Side-chain replacements in a minibinder for ASA_1460

The target is UPF0502 protein ASA_1460 from Aeromonas salmonicida.

Target sequence: MELVLGPLEARVIGALIEKEICTPDQYPLSLNALVNACNQKSNREPVLELSELDIRAVVDELIRKRLVVNTAGFNARVPRYQHRFCNTEFGTLKFSEQELGIVCELLLRGPQTPGELRSRTNRLCSFDDVTQVDAALAALIEQGPYVVKLPREPGKRESRYAHLFSGEVDLQALAEASPASSYASPAADRLSVLEEEVETLKLQLQALEARLAQLEG

Starting minibinder, 89 residues: SSGFKILVQLFSKLDEFVEQEVIKLKKNLKNEDDKRKIPELTEIHKEIDINLEKLNKEIDAGSDDQKEIQKLFNSFLRLKDKFDEIVNR

Structure prediction before any mutation:
């Protein structure tokens, strides 16, 4: 995947996707509306206070990347912005409604568990149960991958998932930033933790085998 | 440099108009002339892609080549006229 979004570019794309879905009669957005959408106190992590100048610079770069377009007429004085991130006639990124809801939330908030995604995507799409969330995440992993499952944190019941549109995920930085939690049930959670440790050890073994093969070659 | 950035905006906007026309034609495809428009519009999209790649290279190089700006603007005008001709046919 050759698409790489900076943090503010991800915020802009996520906000445009959200407003296209949630308030289509007010889409495409003026610059002021886009600034307000990016700076919302709700449904945003982190909450930001970007200026029009900040957003203008991000939008100009996104237009160069073919991810945003000004759809106002050629003589119009007020620009109107819409995304061209996915589900376009000529583009390659194609997402279902459920996949798009997940992608939108991941762009706006960062890594999240399937439970968080289910509860936070109600304005964007419908999930009958968490199994449908798991299926949509699996599809996003297989299609690109566009999403990656992060190692489960100690004491947590679910792993978080992160989008890959900003490049590789720094797993070490995410692990160091996560607070430890320990109020899960003892026996079931210890088995789950051990299973994740086994998976981590398998990955480390594969990395060591690859390094050994390079040294022997 | 600001000339190249203005051209990016113009080509991007034309590309959106091309896309919307293709979507419209696919929804209401009833005659042979409309069928022929889709490949022609797709070719305009491909030419826009080529021009946008050139523009991005000039911007990344920090270029202020006024002859190249004029050349690319003439290319935009040609593609815009071609698009308008297809839509009005």
């Amino acid at each position: 995947m050759e698409l790489v979004l900076g943090p503010l570019e991800a915020r802009v794309i996520g906000a445009l996707i959200e407003k296209e879905i949630c308030t289509p009669d007010q889409y495409p957005l003026s610059l002021n509306a886009l600034v307000n959408a990016c700076n919302q106190k709700s449904n945003r992590e982190p909450v930001l206070e970007l200026s029009e100048l900040d957003i203008r610079a991000v939008v100009d770069e996104l237009i160069r990347k073919r991810l945003v377009v000004n759809t106002a007429g050629f003589n119009a004085r007020v620009p109107r912005y819409q995304h061209r991130f996915c589900n376009t006639e000529f583009g390659t990124l194609k997402f279902s409604e459920q996949e798009l809801g997940i992608v939108c939330e991941l762009l706006l908030r960062g890594p999240q568990t399937p439970g968080e995604l289910r509860s936070r995507t109600n304005r964007l799409c419908s999930f009958d149960d968490v199994t449908q969330v798991d299926a949509a995440l699996a599809a996003l992993i297989e299609q690109g991958p566009y999403v990656v499952k992060l190692p489960r944190e100690p004491g947590k019941r679910e792993s978080r998932y992160a989008h890959l549109f900003s490049g590789e995920v720094d797993l070490q930085a995410l692990a160091e930033a996560s607070p430890a939690s320990s109020y899960a049930s003892p026996a079931a959670d210890r088995l789950s933790v051990l299973e994740e440790e086994v998976e981590t050890l398998k990955l480390q073994l594969q990395a060591l085998e690859a390094r050994l093969a390079q040294l022997e070659g | 440099s600001s000339g190249f950035k203005i051209l990016v905006q113009l080509f991007s906007k034309l590309d959106e108009f091309v896309e919307q026309e293709v979507i419209k034609l696919k929804k209401n495809l009833k005659n042979e002339d409309d069928k022929r428009k889709i490949p022609e519009l797709t070719e305009i999209h491909k030419e826009i892609d080529i021009n946008l790649e050139k523009l991005n290279k000039e911007i990344d190089a920090g270029s202020d080549d006024q002859k190249e700006i004029q050349k690319l603007f003439n290319s935009f005008l040609r593609l815009k006229d071609k698009f308008d001709e297809i839509v009005n046919r």

Every structure here, and every effect of a sequence change, is inferred from computation rather than measured.

Round 1 takes the starting design as the reference, the best design so far. Binder V18 in helix 1 rests on target F90, and binder F76 in helix 3 on target F74. What's the likely effect of V18Y+F76E?

Prediction: likely a large loss in binding, with no reliable placement of the binder. Tyrosine may crowd one phenylalanine, or glutamate may be a poor neighbor for the other.

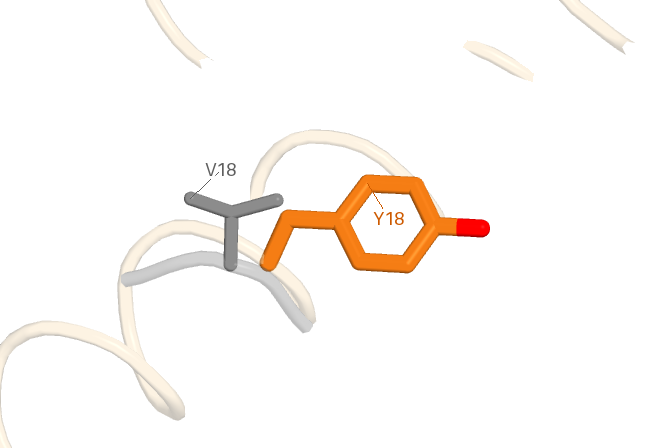
V18Y with the old binder overlaid on the new pose, old side chain gray and new orange; target residues, blue in these close-ups, are too distant to be drawn here. Each close-up shows one of several predicted models, with close polar atoms joined by dashes; the text counts only contacts that most of the models share.

Round 2. Binder N56 in helix 2 hydrogen-bonds to target R64, including its backbone, and binder K80 in helix 3 lies against target F74. Suppose someone claims that N56E+K80Y beats the reference. Do you agree?

Prediction: disagree; expected binding is far worse, and the pose is uncertain. Glutamate cannot donate hydrogen bonds as asparagine does, which may matter, though the tyrosine could also be responsible.

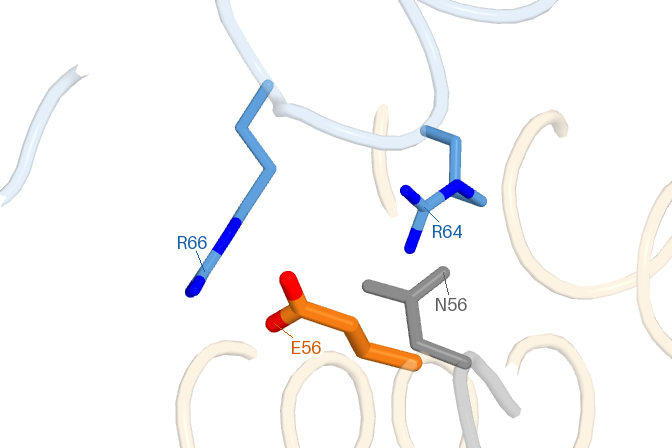
N56E beside target R64 and R66.

Round 3. In helix 1, binder K13 touches target N70, A72 and F74 and hydrogen-bonds to the backbone of A72 and G73. Binder E16 touches target V69 and T71, hydrogen-bonds to Q82 and forms a salt bridge with R84. Is K13Y+E16Q good or bad for binding?

Prediction: bad. Y13 keeps target A72 and F74, while Q16 touches target V69 and bonds to the N70 backbone. The pose shifts, and binder V8 and Q9 leave target I63, so the cost may be spread along the helix.

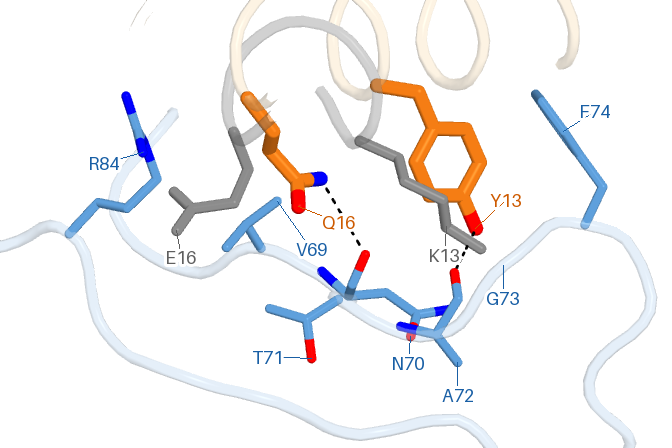
K13Y+E16Q with target V69 through F74 and R84.

Round 4. In helix 1, binder K5 has no lasting partner. Binder E19 forms a salt bridge with target R84, lies against T88, E89 and F90, and bonds to the E89 backbone. What does K5R+E19D do to target engagement?

Prediction: probably stronger engagement, and this becomes the reference. R5 still lacks a steady partner. D19 keeps the old contacts and adds a hydrogen bond to the target F90 backbone, while binder V22 and T42 now reach F90. The shorter acid may draw this loop closer, although neither replacement is tested alone.

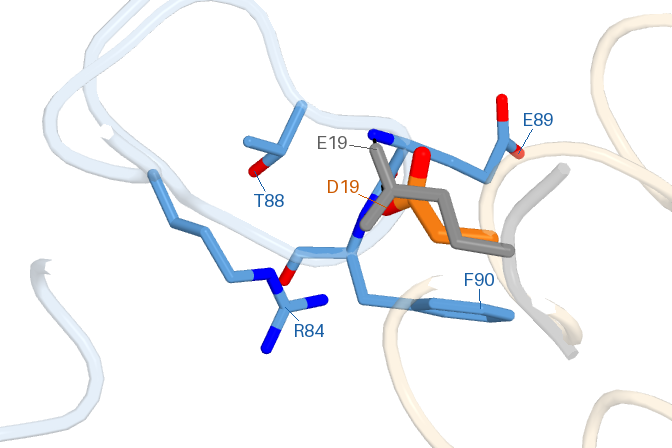
E19D among target R84, T88, E89 and F90.

Round 5. Binder D15 in helix 1 sits against target R84 in a salt bridge. What's the likely effect of D15Q?

Prediction: likely a loss in binding. Q15 offers target R84 only a hydrogen bond, and binder L10 loses target F74. A short, negatively charged side chain seems to suit the arginine better here.

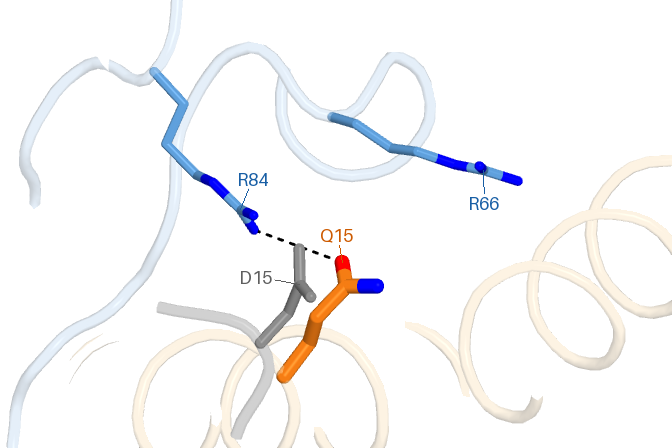
D15Q near target R66 and R84.

Round 6. Binder S12 in helix 1 just grazes target I63, V69 and R84, while binder H45 in helix 2 rests on target F90. Would you agree that S12L+H45I improves on the reference?

Prediction: disagree; modelled binding is far worse, and no dependable pose emerges. Leucine may be too large for the space around the serine, but its effect cannot be separated from that of H45I.

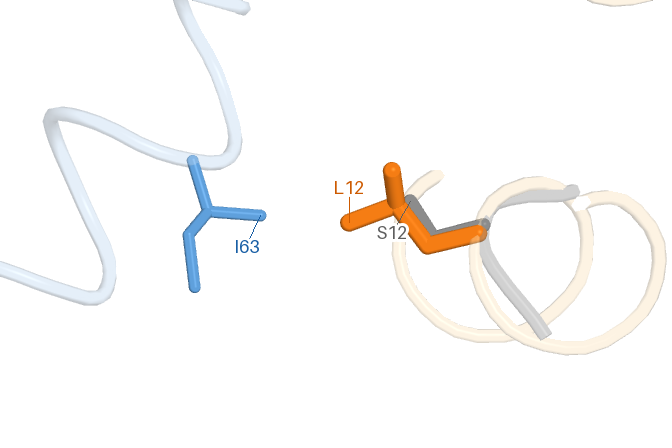
S12L near target I63, with the old binder overlaid.

Round 7. Binder I59 in helix 2 leans on target R64. Good or bad for binding: I59Y?

Prediction: slightly bad. Y59 still touches target R64, apparently gaining little from its ring. Binder R5 and I6 pick up target E196 while binder V18 loses target F90, leaving no clear cause for the small decline.

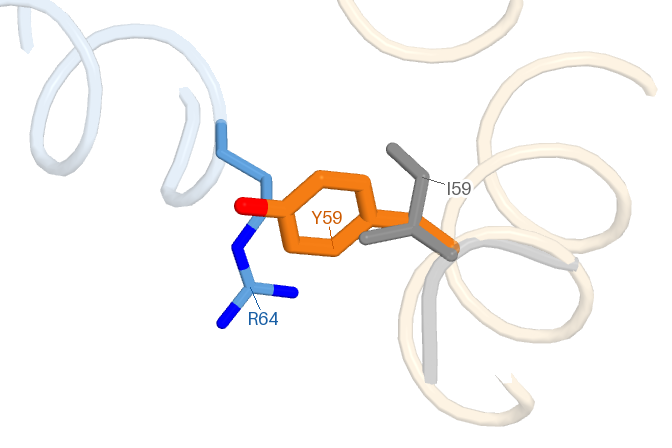
I59Y beside target R64, with the old binder overlaid.

Round 8. Binder L52 in helix 2 lies against target R66. What consequence does L52F have for engagement?

Prediction: probably much stronger engagement, and L52F joins the reference. F52 has the same partner, target R66. A flat aromatic ring can stack against arginine's charged group, a plausible source of the gain. Elsewhere, binder K13 exchanges its bond to the target G73 backbone for one to N70.

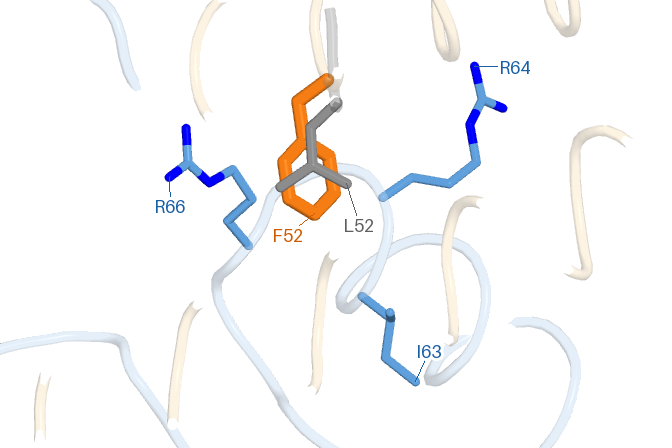
L52F with target I63, R64 and R66.

Round 9. Binder E16 meets target V69, Q82 and R84, and binder H45 meets target F90. What's the likely effect of E16S+H45I?

Prediction: likely a loss in binding. I45 keeps target F90, but S16 retains only target V69. Serine may be too short to cover this patch, though isoleucine could share the blame. Since H45I allows a pose here, S12L looks the likelier culprit in round 6.

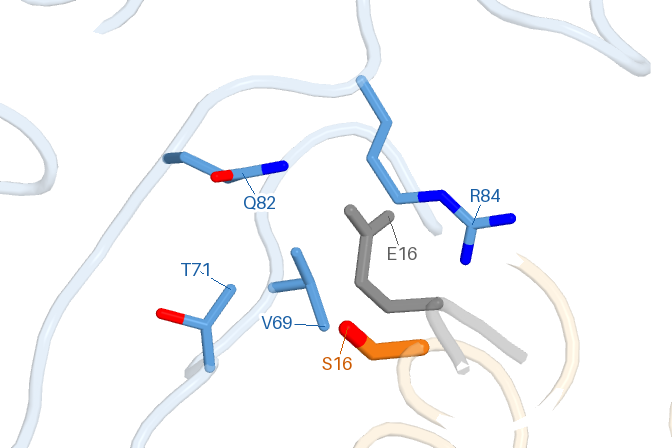
E16S facing target V69, T71, Q82 and R84.

Round 10. Binder K13 now bonds to the backbone of target N70 and A72 and touches F74. The claim is that K13M makes a better binder. Agree or disagree?

Prediction: disagree; it is about equal, so the reference stands. M13 lies on target G73 and F74, while binder F17, F76 and K80 lose F74. Lysine's hydrogen bonds appear dispensable, although new contacts from binder S2 to target T200, L201 and Q204 may compensate.

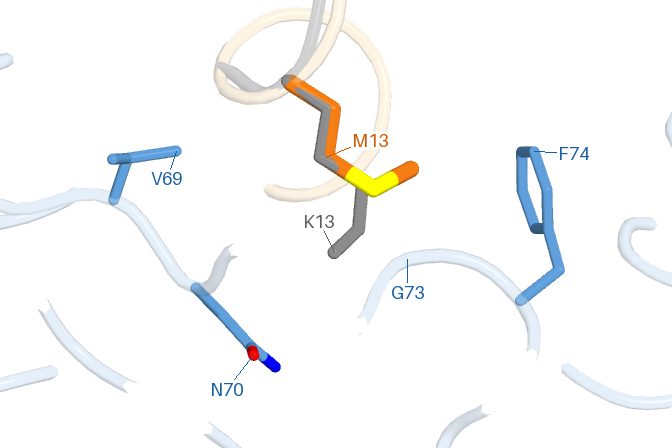
K13M near target V69, N70, G73 and F74, with the old binder overlaid.

Round 11. Binder I59 still rests on target R64, now in a reference carrying F52. Is I59Y good or bad for binding in this setting?

Prediction: neither. Y59 keeps target R64, and binder R5 gains a salt bridge to target D60 but approaches the like-charged target R56. Again the ring brings no apparent benefit, and it is not kept.

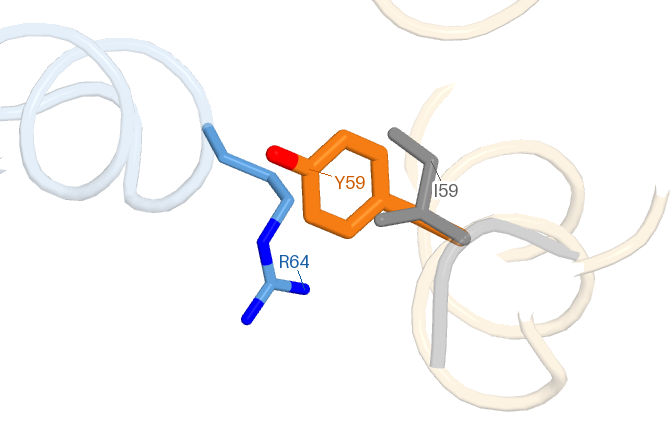
I59Y and target R64, with the old binder overlaid.

Round 12. Binder H45 touches target F90, and binder N56 hydrogen-bonds to the side chain and backbone of target R64. How does engagement respond to H45V+N56Y?

Prediction: probably much weaker engagement, without a trustworthy pose. Both variants that replace N56 fare very poorly, which suggests that its small amide matters, but each carries a second replacement.

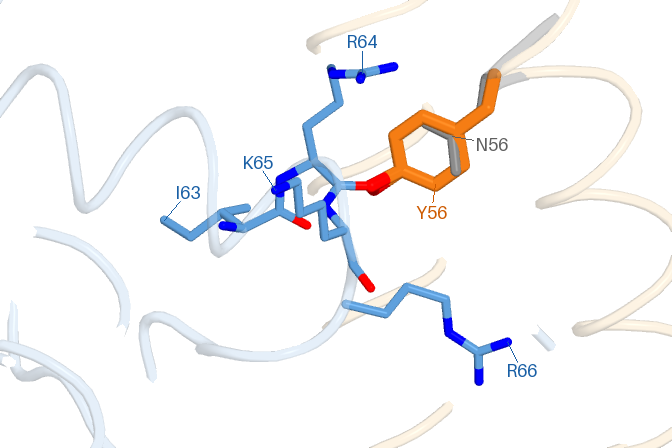
N56Y near target I63 through R66, with the old binder overlaid.

Round 13. Binder S2, at the start of helix 1, has no stable contact. Binder E16 touches target V69, hydrogen-bonds to Q82 and pairs with the charge of R84. What's the likely effect of S2A+E16F?

Prediction: likely a gain in binding, and both replacements enter the reference. A2 remains without a partner, whereas F16 spreads across target V69, T71, Q82 and R84. Broad packing may be worth more here than a salt bridge, though a contribution from S2A cannot be excluded.

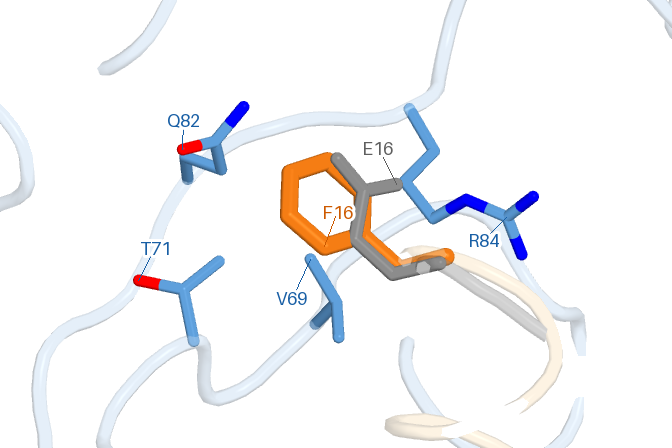
E16F with target V69, T71, Q82 and R84.

Round 14. Binder I23 in helix 1 lies against target E89. Do you accept the claim that I23R binds better than the reference?

Prediction: no; it is about equal, and I23 stays. R23 touches target E89 and bonds to the N87 backbone, but makes no salt bridge to the glutamate. Binder D15 and F16 lose their packing against target R84, perhaps offsetting the new bond.

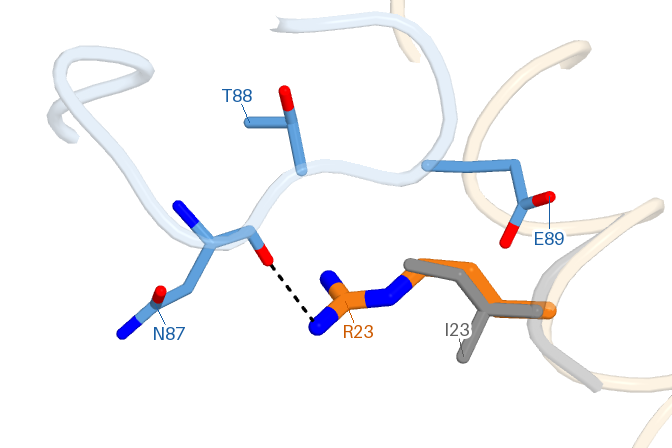
I23R beside target N87, T88 and E89.

Round 15. Binder R5 has no persistent contact, and binder T42 in helix 2 touches target F90. Good or bad for binding: R5Y+T42L?

Prediction: slightly bad. Y5 reaches target R64, R190 and L194, and L42 keeps target F90. However, binder D19 loses target T88 and binder V22 loses target F90. The added contacts may not repay a looser fit at that loop.

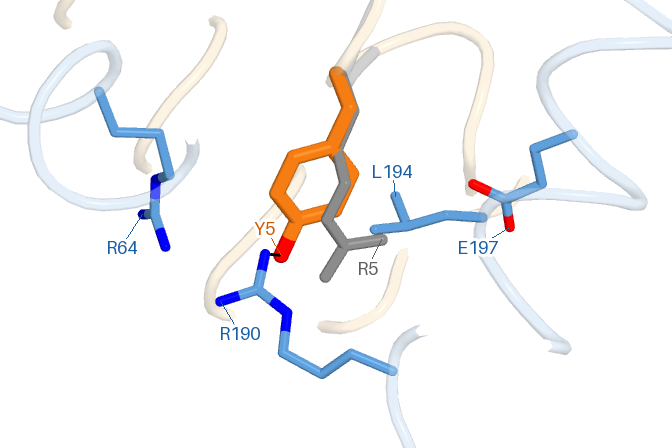
R5Y among target R64, R190, L194 and E197, with the old binder overlaid.

Round 16. Binder K13 touches target N70 and F74 and bonds to the backbone of A72 and G73, while binder H45 rests on target F90. What follows for engagement from K13M+H45Y?

Prediction: probably no change, and the reference holds. M13 settles on target G73 and F74, and Y45 spans target R66 and F90. Binder F17 and K80 lose target F74, so gains and losses may cancel.

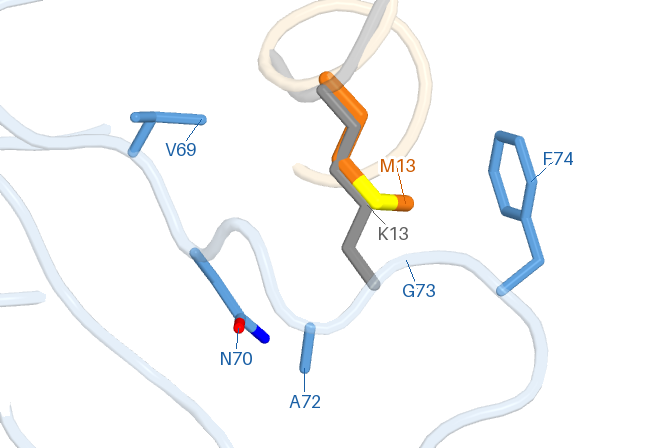
K13M with target V69, N70, A72, G73 and F74.

Round 17. Binder I23 contacts target E89, and binder F52 contacts target R66. Someone says I23R+F52W is the better binder. Agree or disagree?

Prediction: disagree; it is about equal and is not carried forward. R23 bonds to the target N87 backbone. W52 keeps target R66 and adds packing and a backbone hydrogen bond at R64, while binder V8 leaves target I63 and R64. Either aromatic ring seems to serve at position 52.

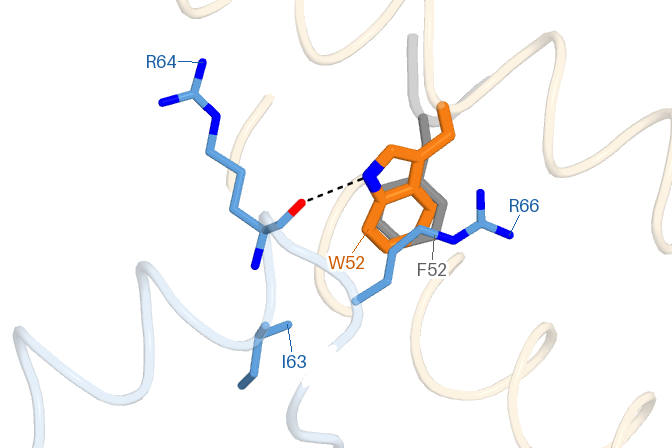
F52W beside target I63, R64 and R66.

Round 18. Binder V22 in helix 1 touches target E89 and F90, and binder I59 touches target R64. What's the likely effect of V22F+I59D?

Prediction: likely a loss in binding. Both positions keep their partners, and D59 even adds a salt bridge to target R64. Yet binder V8 loses target I63, and binder D15 and F16 no longer pack against target R84. Either the added bulk or the new charge may disturb the wider fit.

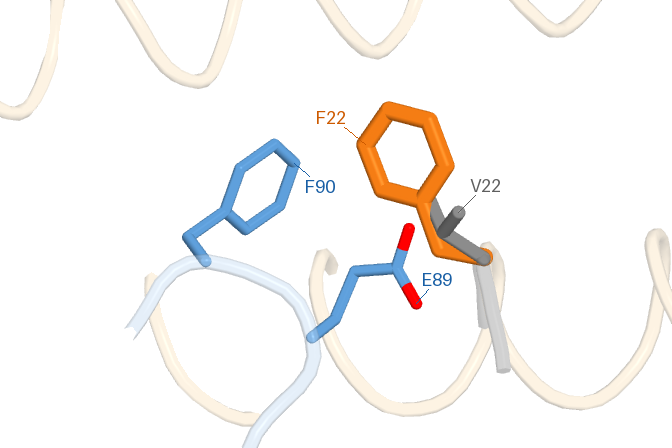
V22F next to target E89 and F90.

Round 19. Binder L10 in helix 1 rests on target F74, and binder I59 on target R64. Is L10M+I59Q good or bad for binding?

Prediction: neither, so the reference is unchanged. M10 keeps target F74, which gains binder I6 as a neighbor and loses binder K13. Q59 only brushes target R64, suggesting that close packing there is not essential.

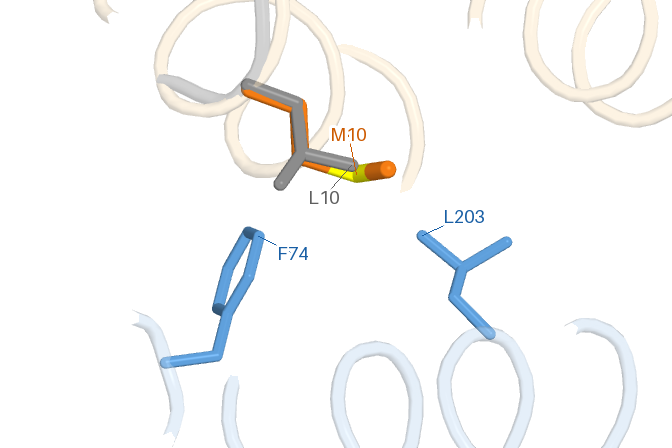
L10M near target F74 and L203, with the old binder overlaid.

The best design overall is that of round 13, which carries S2A+K5R+E16F+E19D+L52F. It is predicted to bind far better than the start, with a confidently modelled interface.

Final sequence: SAGFRILVQLFSKLDFFVDQEVIKLKKNLKNEDDKRKIPELTEIHKEIDINFEKLNKEIDAGSDDQKEIQKLFNSFLRLKDKFDEIVNR

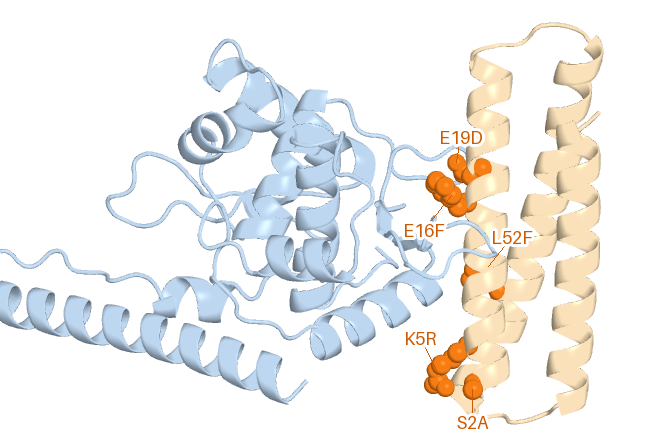
The whole final complex, target pale blue and binder pale orange, with side chains that differ from the start as orange spheres.

What, then, does this target want from a binder? The predictions most clearly favor an aromatic ring at binder position 52 against target R66, with phenylalanine sufficient, and aspartate over glutamine at binder position 15 beside target R84. On the evidence of paired replacements, they also favor binder F16 across target V69, T71, Q82 and R84, and the short acid D19 at the backbone of target E89 and F90. They support keeping binder N56 for its hydrogen bonding to target R64.

Around these positions, the favored design surrounds target F74 with binder L10, K13, F17, F76 and K80, and target F90 with binder V22, T42 and H45. Methionine at binder position 13 and arginine at 23 are tolerated without predicted gain. The predictions discourage added bulk at binder positions 12, 18 and 22, serine at 16 and an acid at 59 or 76, although each warning rests on a paired replacement. An extra hydrogen bond or salt bridge seems to offer little when packing elsewhere is lost.